Stepwise mutation of a minibinder against a CoA-binding domain-containing protein

The target was a CoA-binding domain-containing protein from the Terrabacteria group, or possibly one domain of it.

Target sequence: MVSRERLDEFIRAHRWAVVGASEDRSKFGNITYRELLSRGKEVYPVNPKAERVEGATCYPSLTALPQPVDRVLIVVPPKQGEAVVKEALEAGVDKVWFQPGAESDEALAYCEAHGMEAIAGHCILRTR

Starting binder sequence: MEEIYEKYKEFYKNDENAGFTLQQTAFLLNIDGILTKEEALEFIKLVPRDYVKDPDEREKAIRKLEEALNQ

Co-folded model of the target and the binder:
């Protein structure tokens, strides 16, 4: 069980990527992106199928980002989430947050095997 | 409930990731206060099985929604 204090510490980081960011404002990928921006975070949208999200340049991958980020929010289907975790490690990010439903046993096992901190089962919208 | 389902039903048709999309939608409706926990679970169960091709994916989506609602 992840404590509230650990969640609060995780979310204090300033620079984030949102993998699965979307122009569709009805989807979590857009809602979480806008929420993190509203909290004053520096946020990079990542989605290989989008060129822009909310007027910002959207990057095709974590390794294509113009600078490193401290946290990755994962809002993609579970099978894509495994690849995202591996890509995060390649990009030098060892702290990832799975929005509820994005996690898989395989992705979580990968995180554990490689010393990555993974948050799962918690919605970032409910954590300030 | 059926009115909300009618509003969103075409959203999932032919979505190869319908289980994930469905779980995300049901959870978001609960977060926004539109659906209670019980209503969100009922909503996800109303979607026809042919919108989620893999029956294991549908059951996983339901389980993950229950876990998210209980945090």
């Amino acid at each position: 069980m992840v404590s509230r204090e650990r969640l609060d510490e995780f979310i204090r980081a300033h620079r984030w990527a949102v993998v699965g960011a979307s122009e569709d404002r009805s989807k979590f990928g857009n809602i979480t992106y806008r929420e993190l921006l509203s909290r004053g975070k520096e946020v990079y949208p990542v989605n290989p199928k989008a060129e822009r999200v909310e007027g910002a340049t959207c990057y095709p991958s974590l390794t294509a980002l113009p600078q490193p980020v401290d946290r990755v929010l994962i809002v993609v289907p579970p099978k894509q989430g495994e690849a995202v975790v591996k890509e995060a490690l390649e990009a030098g990010v060892d702290k990832v947050w799975f929005q509820p439903g994005a996690e898989s046993d395989e992705a979580l096992a990968y995180c554990e095997a490689h010393g990555m901190e993974a948050i799962a089962g918690h919605c970032i919208l409910r954590t300030r | 409930m059926e009115e909300i389902y009618e509003k969103y039903k075409e959203f999932y048709k032919n979505d190869e990731n319908a289980g994930f999309t469905l779980q995300q939608t049901a959870f978001l409706l609960n977060i926004d206060g539109i659906l209670t926990k019980e209503e969100a679970l009922e909503f996800i169960k109303l979607v026809p099985r042919d919108y989620v091709k893999d029956p294991d994916e549908r059951e996983k989506a339901i389980r993950k929604l229950e876990e998210a609602l209980n945090q």

All structures and changes in binding described here came from prediction rather than measurement.

Variant 1 carried I4L+E67K. Binder I4, in helix 1, had no persistent target contact, while E67, in helix 4, lay near the like-charged target E103. Predicted binding went up, and the variant became the running best. L4 remained uninvolved, K67 grazed target G121, and binder K64 gained packing against target E103. Relief of charge repulsion was a plausible cause, although neither mutation was tested alone.

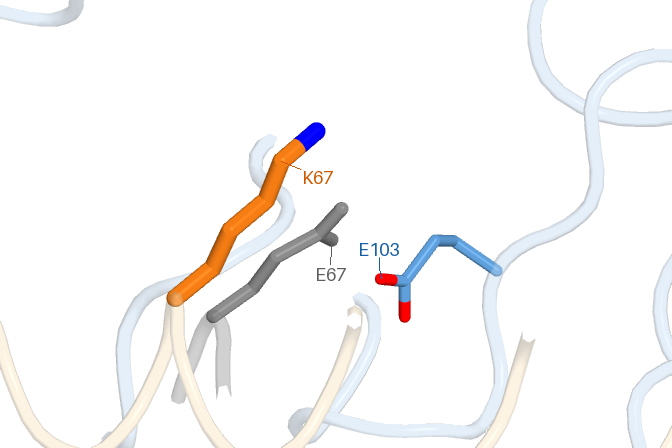
E67K near target E103, with the old side chain in gray, the new one in orange and the target in blue. Throughout, dashed lines are the polar contacts of just the one model drawn; some don't hold up in repeat predictions, and the text doesn't count them.

Variant 2 introduced A68R in helix 4, where the alanine packed against target P100. Predicted binding was lower than for the running best, and the mutation was dropped. The variant could not be placed reliably on the target. A long, charged side chain probably fitted poorly where a methyl group had rested on the proline ring.

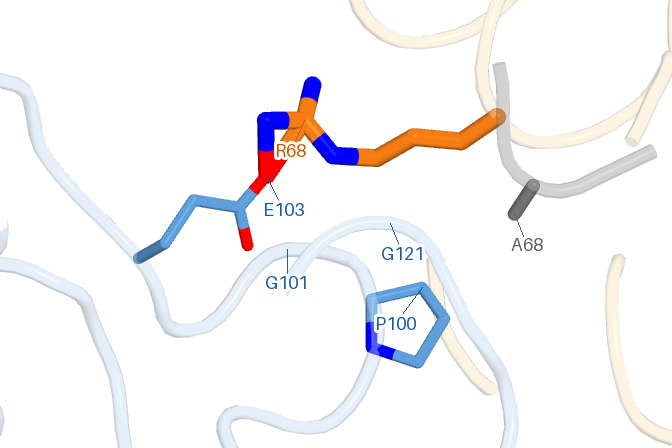
A68R with target P100, G101, E103 and G121.

Variant 3 made the mutation F20Q in helix 2, replacing a ring that lay across target V76, P77, P78, G101 and A102. The prediction was of an impaired binder, and F20 was retained. No dependable binding mode emerged, perhaps because a polar amide was a poor substitute for a broad hydrophobic face on this nonpolar patch.

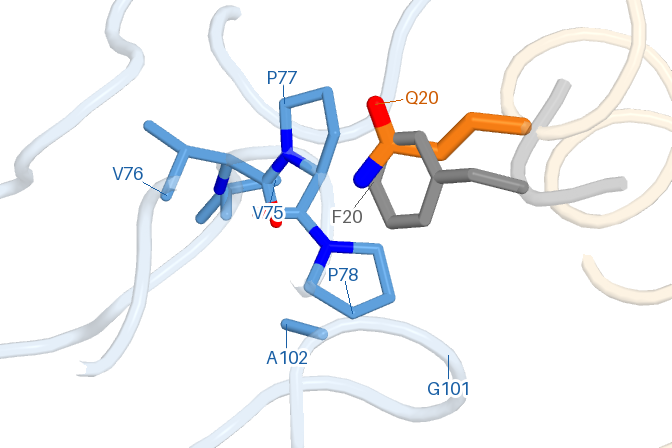
F20Q with target V75, V76, P77, P78, G101 and A102.

Variant 4 carried F27Y, at a helix 2 position that touched target F28, P100 and C123. Predicted binding was essentially unaffected, and the running best stood. Y27 kept target F28 and P100 but not C123. Elsewhere, binder Y12 hydrogen-bonded to target S26, and binder D15 and E16 formed salt bridges with target K27 and K49, respectively. In exchange, binder F20 left target P78, binder Q23 lost its hydrogen bond to the target P100 backbone, and binder I31 left target F28. The added hydroxyl appeared tolerable but brought no net benefit.

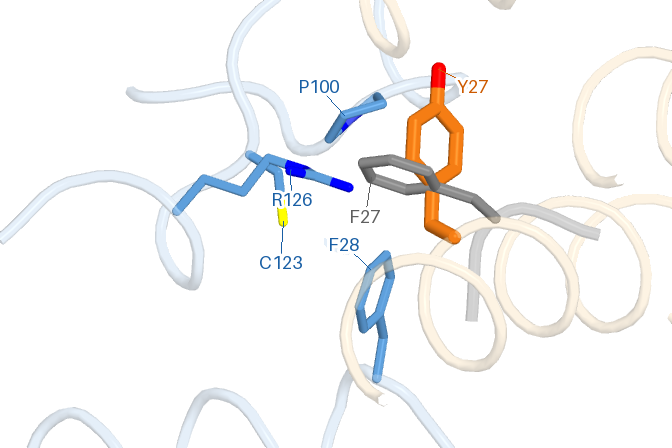
F27Y with target F28, P100, C123 and R126.

Variant 5 introduced A68L, again replacing the alanine against target P100. The modelled grip on the target loosened, and A68 was kept. As with arginine, the placement of the binder was uncertain. Since leucine is uncharged and hydrophobic, the two results together pointed to side-chain size as the likely problem.

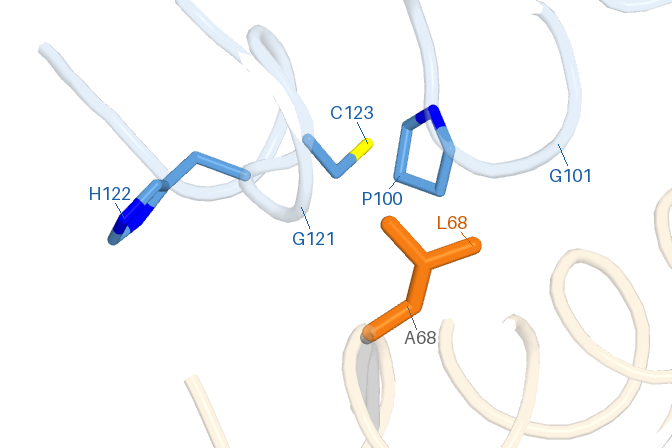
A68L, laid onto the earlier design's pose, with target P100, G101, G121, H122 and C123.

Variant 6 combined N17V+K64Y. Binder N17, in a loop, packed against target P77, while K64, in helix 4, lay along target G101 and E103 and hydrogen-bonded to their backbone. Predicted binding went down, and neither mutation was carried forward. The complex could not be modelled with confidence. Loss of the lysine's amino group or a disturbed loop might have been responsible, but the two effects could not be separated.

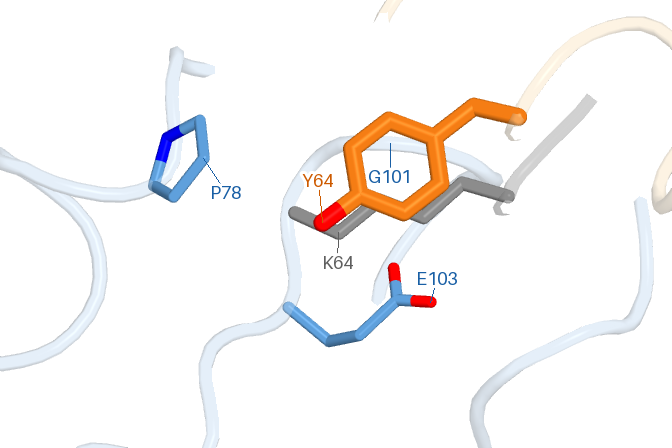
K64Y with target P78, G101 and E103.

Variant 7 placed F20K at the ring covering target V76 to P78, G101 and A102. Predicted binding was far lower, and the mutation was discarded. No reliable pose was obtained. The larger penalty than with glutamine was consistent with the cost of pressing a full charge, stripped of water, against a hydrophobic surface.

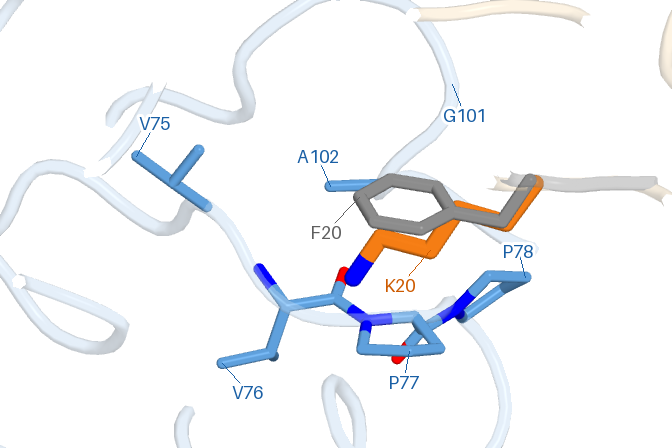
F20K, laid onto the earlier design's pose, with target V75, V76, P77, P78, G101 and A102.

Variant 8 introduced F27L, at the phenylalanine contacting target F28, P100 and C123. It was predicted to be an improved binder and became the running best. L27 preserved these contacts, and binder I31 gained packing against target R126. The site evidently did not require an aromatic ring, and the more compact leucine may have let helix 2 settle better than phenylalanine or tyrosine did.

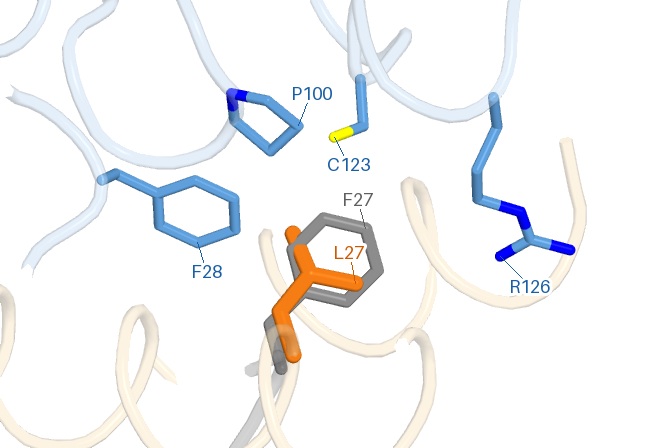
F27L with target F28, P100, C123 and R126.

Variant 9 carried A68K+L69F in helix 4, where A68 rested on target P100 and L69 only brushed target R126. Predicted binding suffered, and both mutations were dropped. The binder shifted, with K68 forming a salt bridge to target E103 in place of the proline contact and F69 finding no lasting partner. The gains and losses elsewhere matched those of F27Y. The result fitted a need for a small residue at binder position 68, although L69F may also have contributed.

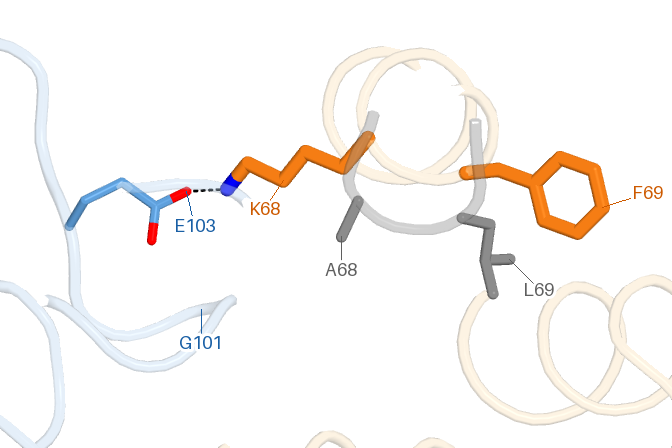
A68K+L69F with target G101 and E103, the old binder laid onto the new pose.

Variant 10 introduced F20L, replacing the ring on target V76, P77, P78, G101 and A102. The predicted grip slackened, so F20 stayed. L20 still reached target V76, P77 and G101, but not P78 or A102. The polar contacts of binder Y12, D15 and E16 reappeared, while binder Q23 and K64 lost hydrogen bonds to the backbone of target P100 and G101, respectively, and binder I31 left target F28. Leucine was suitably hydrophobic but seemed too small to cover the patch.

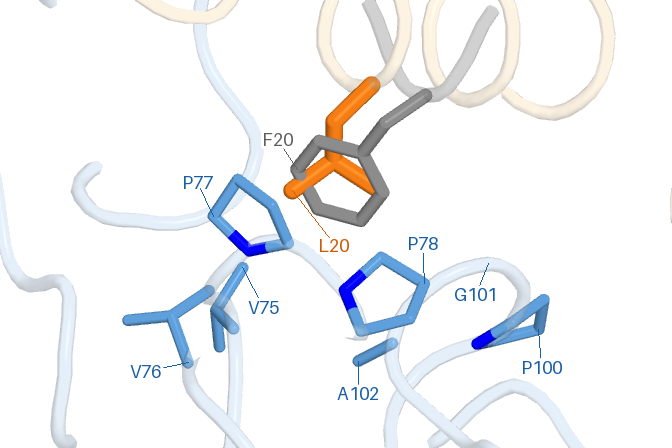
F20L with target V75, V76, P77, P78, P100, G101 and A102.

Variant 11 made the single mutation K64H, removing the lysine that packed and hydrogen-bonded along target G101 and E103. Computed binding went down, and the running best was unchanged. H64 only packed against target G101, and binder F20 lost touch with target P78. Lysine's flexible reach and charged tip probably suited the exposed backbone beside an acidic residue better than a rigid ring, a reading also compatible with the variant containing K64Y.

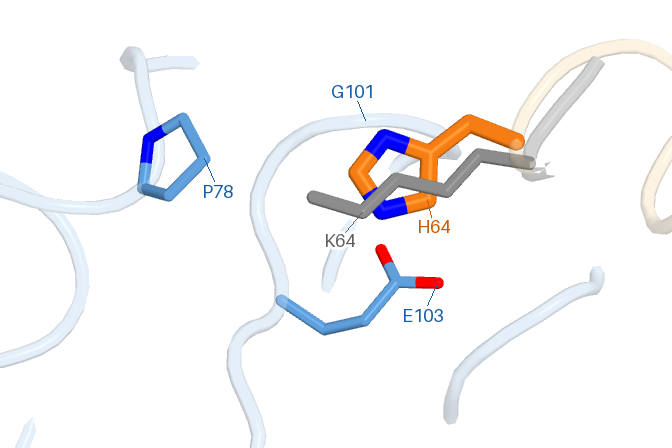
K64H with target P78, G101 and E103.

Variant 12 carried E6K, at a helix 1 position with no stable target contact. Predicted binding was far higher, and this became the running best. K6 likewise stayed clear of the interface. Binder Y12 hydrogen-bonded to target S26, and binder D15 and E16 paired with target K27 and K49. Lost were the contacts of binder F20, Q23 and I31 with target P78, P100 and F28, respectively. The same exchange had accompanied F27Y without benefit, so contacts alone did not explain the gain. An indirect effect on the binder's charge balance or helix 1 was possible.

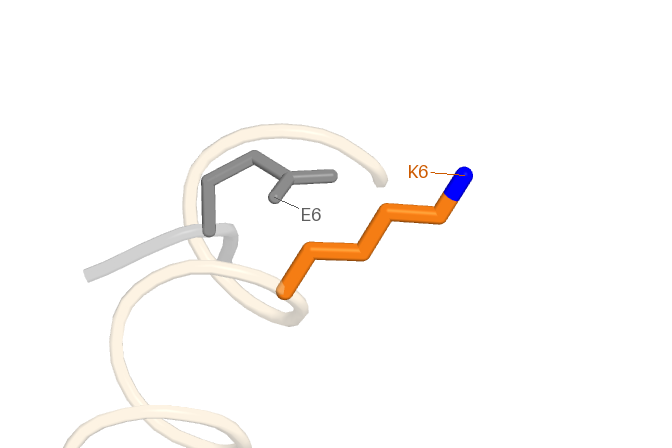
E6K, with no target residue close enough to be drawn.

Variant 13 introduced E16P in the loop before helix 2, where the glutamate now packed against target K49 and formed a salt bridge with it. The prediction was of a severely impaired binder, and E16 was retained. P16 made no sustained contact, binder Y12 and D15 lost their polar bonds, and binder F20 left target V75. The earlier contacts of binder F20, Q23 and I31 returned. Besides removing a charge, proline probably constrained the loop in a way that displaced its neighbors.

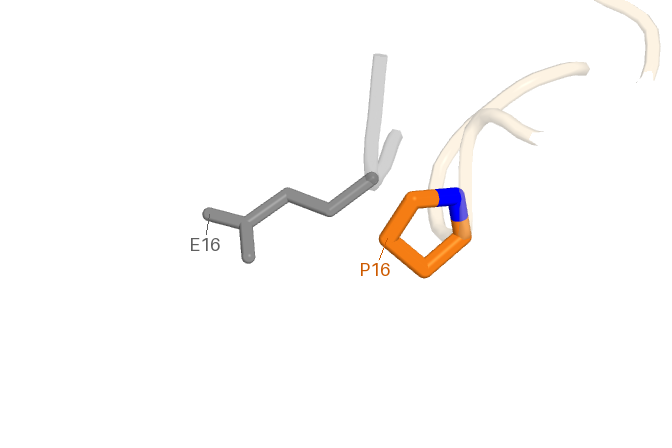
E16P, the old binder laid onto the new pose, with no target residue close enough to be drawn.

Variant 14 carried Q24A in helix 2. The glutamine packed against target F28 and hydrogen-bonded to the backbone of target P100. Predicted binding suffered, and the mutation was not kept. A24 still touched target F28 but could not supply the hydrogen bond. The polar contacts of binder Y12, D15 and E16 also disappeared, as the earlier ones of F20, Q23 and I31 returned. The glutamine amide thus appeared to help hold helix 2 in register.

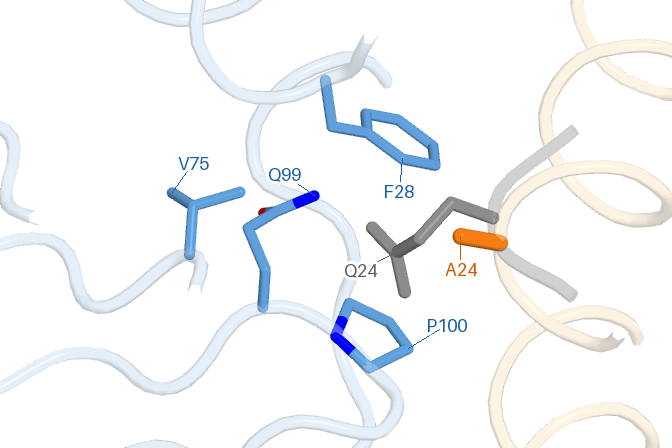
Q24A with target F28, V75, Q99 and P100.

Variant 15 introduced D15E, lengthening the loop residue that formed a salt bridge with target K27. The computed grip loosened sharply, and D15 was retained. Despite having the same charge, E15 found no regular partner. Binder L27 lost target C123, while binder F20 regained target P78 and binder Q71 hydrogen-bonded to target T127. The extra methylene may have misplaced the carboxylate or disturbed a loop shape that depended on aspartate.

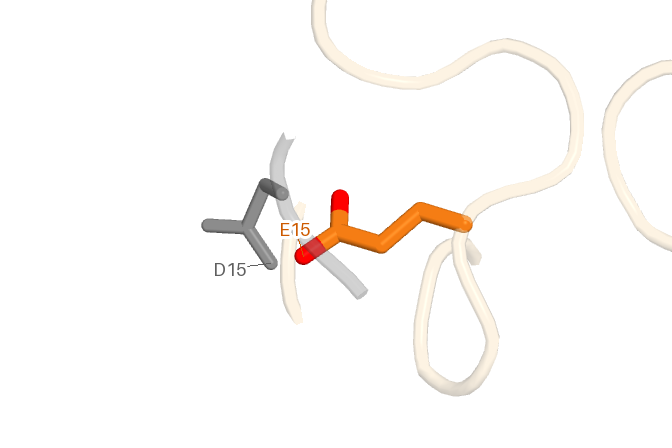
D15E, the old binder laid onto the new pose, with no target residue close enough to be drawn.

Variant 16 carried F20W. In the running best, F20 lay on target V75, V76, P77, G101 and A102. Predicted binding went down, and phenylalanine was kept. W20 touched the same residues, and binder I31 regained target F28, so the contacts offered no clear explanation. The larger indole may simply have fitted the patch less comfortably.

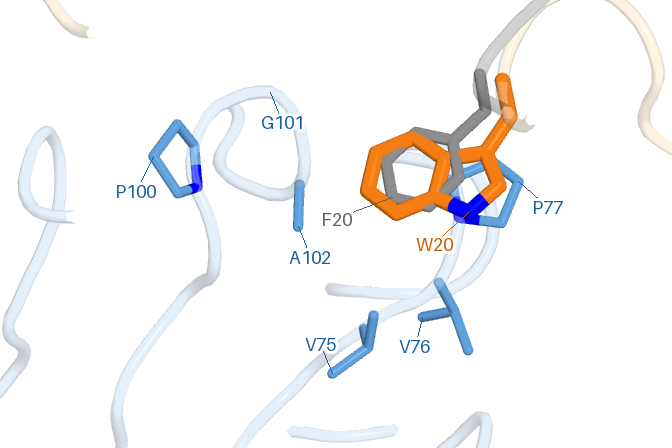
F20W with target V75, V76, P77, P100, G101 and A102.

Variant 17 introduced Q71N at the binder's C terminus, where the glutamine packed against and hydrogen-bonded to target H122. Predicted binding was higher, and the mutation was adopted. N71 kept the packing against target H122 but directed its hydrogen bond to the backbone of target G121. The shorter amide may have reached a well-defined partner with less loss of flexibility.

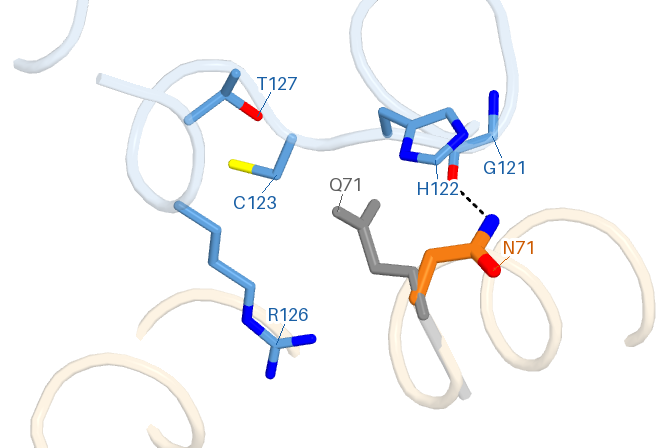
Q71N with target G121, H122, C123, R126 and T127.

Variant 17 was the best design overall. It carried I4L+E6K+F27L+E67K+Q71N and was predicted to bind far better than the starting design, with a confidently modelled interface.

Final binder sequence: MEELYKKYKEFYKNDENAGFTLQQTALLLNIDGILTKEEALEFIKLVPRDYVKDPDEREKAIRKLEKALNN

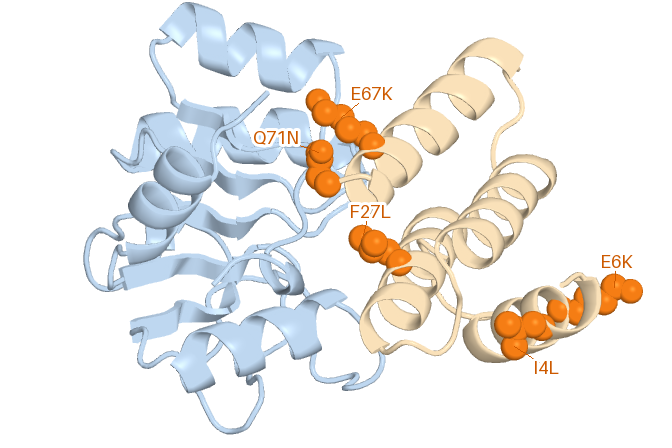
The whole final complex, with the target in pale blue, the binder in pale orange and the side chains that differ from the start as orange spheres.

Taken together, the predictions favored a closely fitted hydrophobic center. The target patch of V75 to P77, G101 and A102 preferred phenylalanine at binder position 20 over polar, charged, smaller and larger alternatives. Target F28, P100 and C123 were best served by leucine at binder position 27, and target P100 by a small alanine at position 68. Around this center, the predictions favored polar groups of the right reach: binder Q24, K64 and N71 for the backbone of target P100, E103 and G121, and binder D15 and E16 for target K27 and K49.

Away from the interface, the predictions favored lysine over glutamate at binder position 6, for reasons that remained unclear. They also favored lysine at position 67, near target E103, though only in combination with I4L. The changes to avoid, on this computed evidence, were bulk at binder position 68, a ring at 64, truncation at 24, and lengthening D15 or placing proline at 16 in the acidic loop.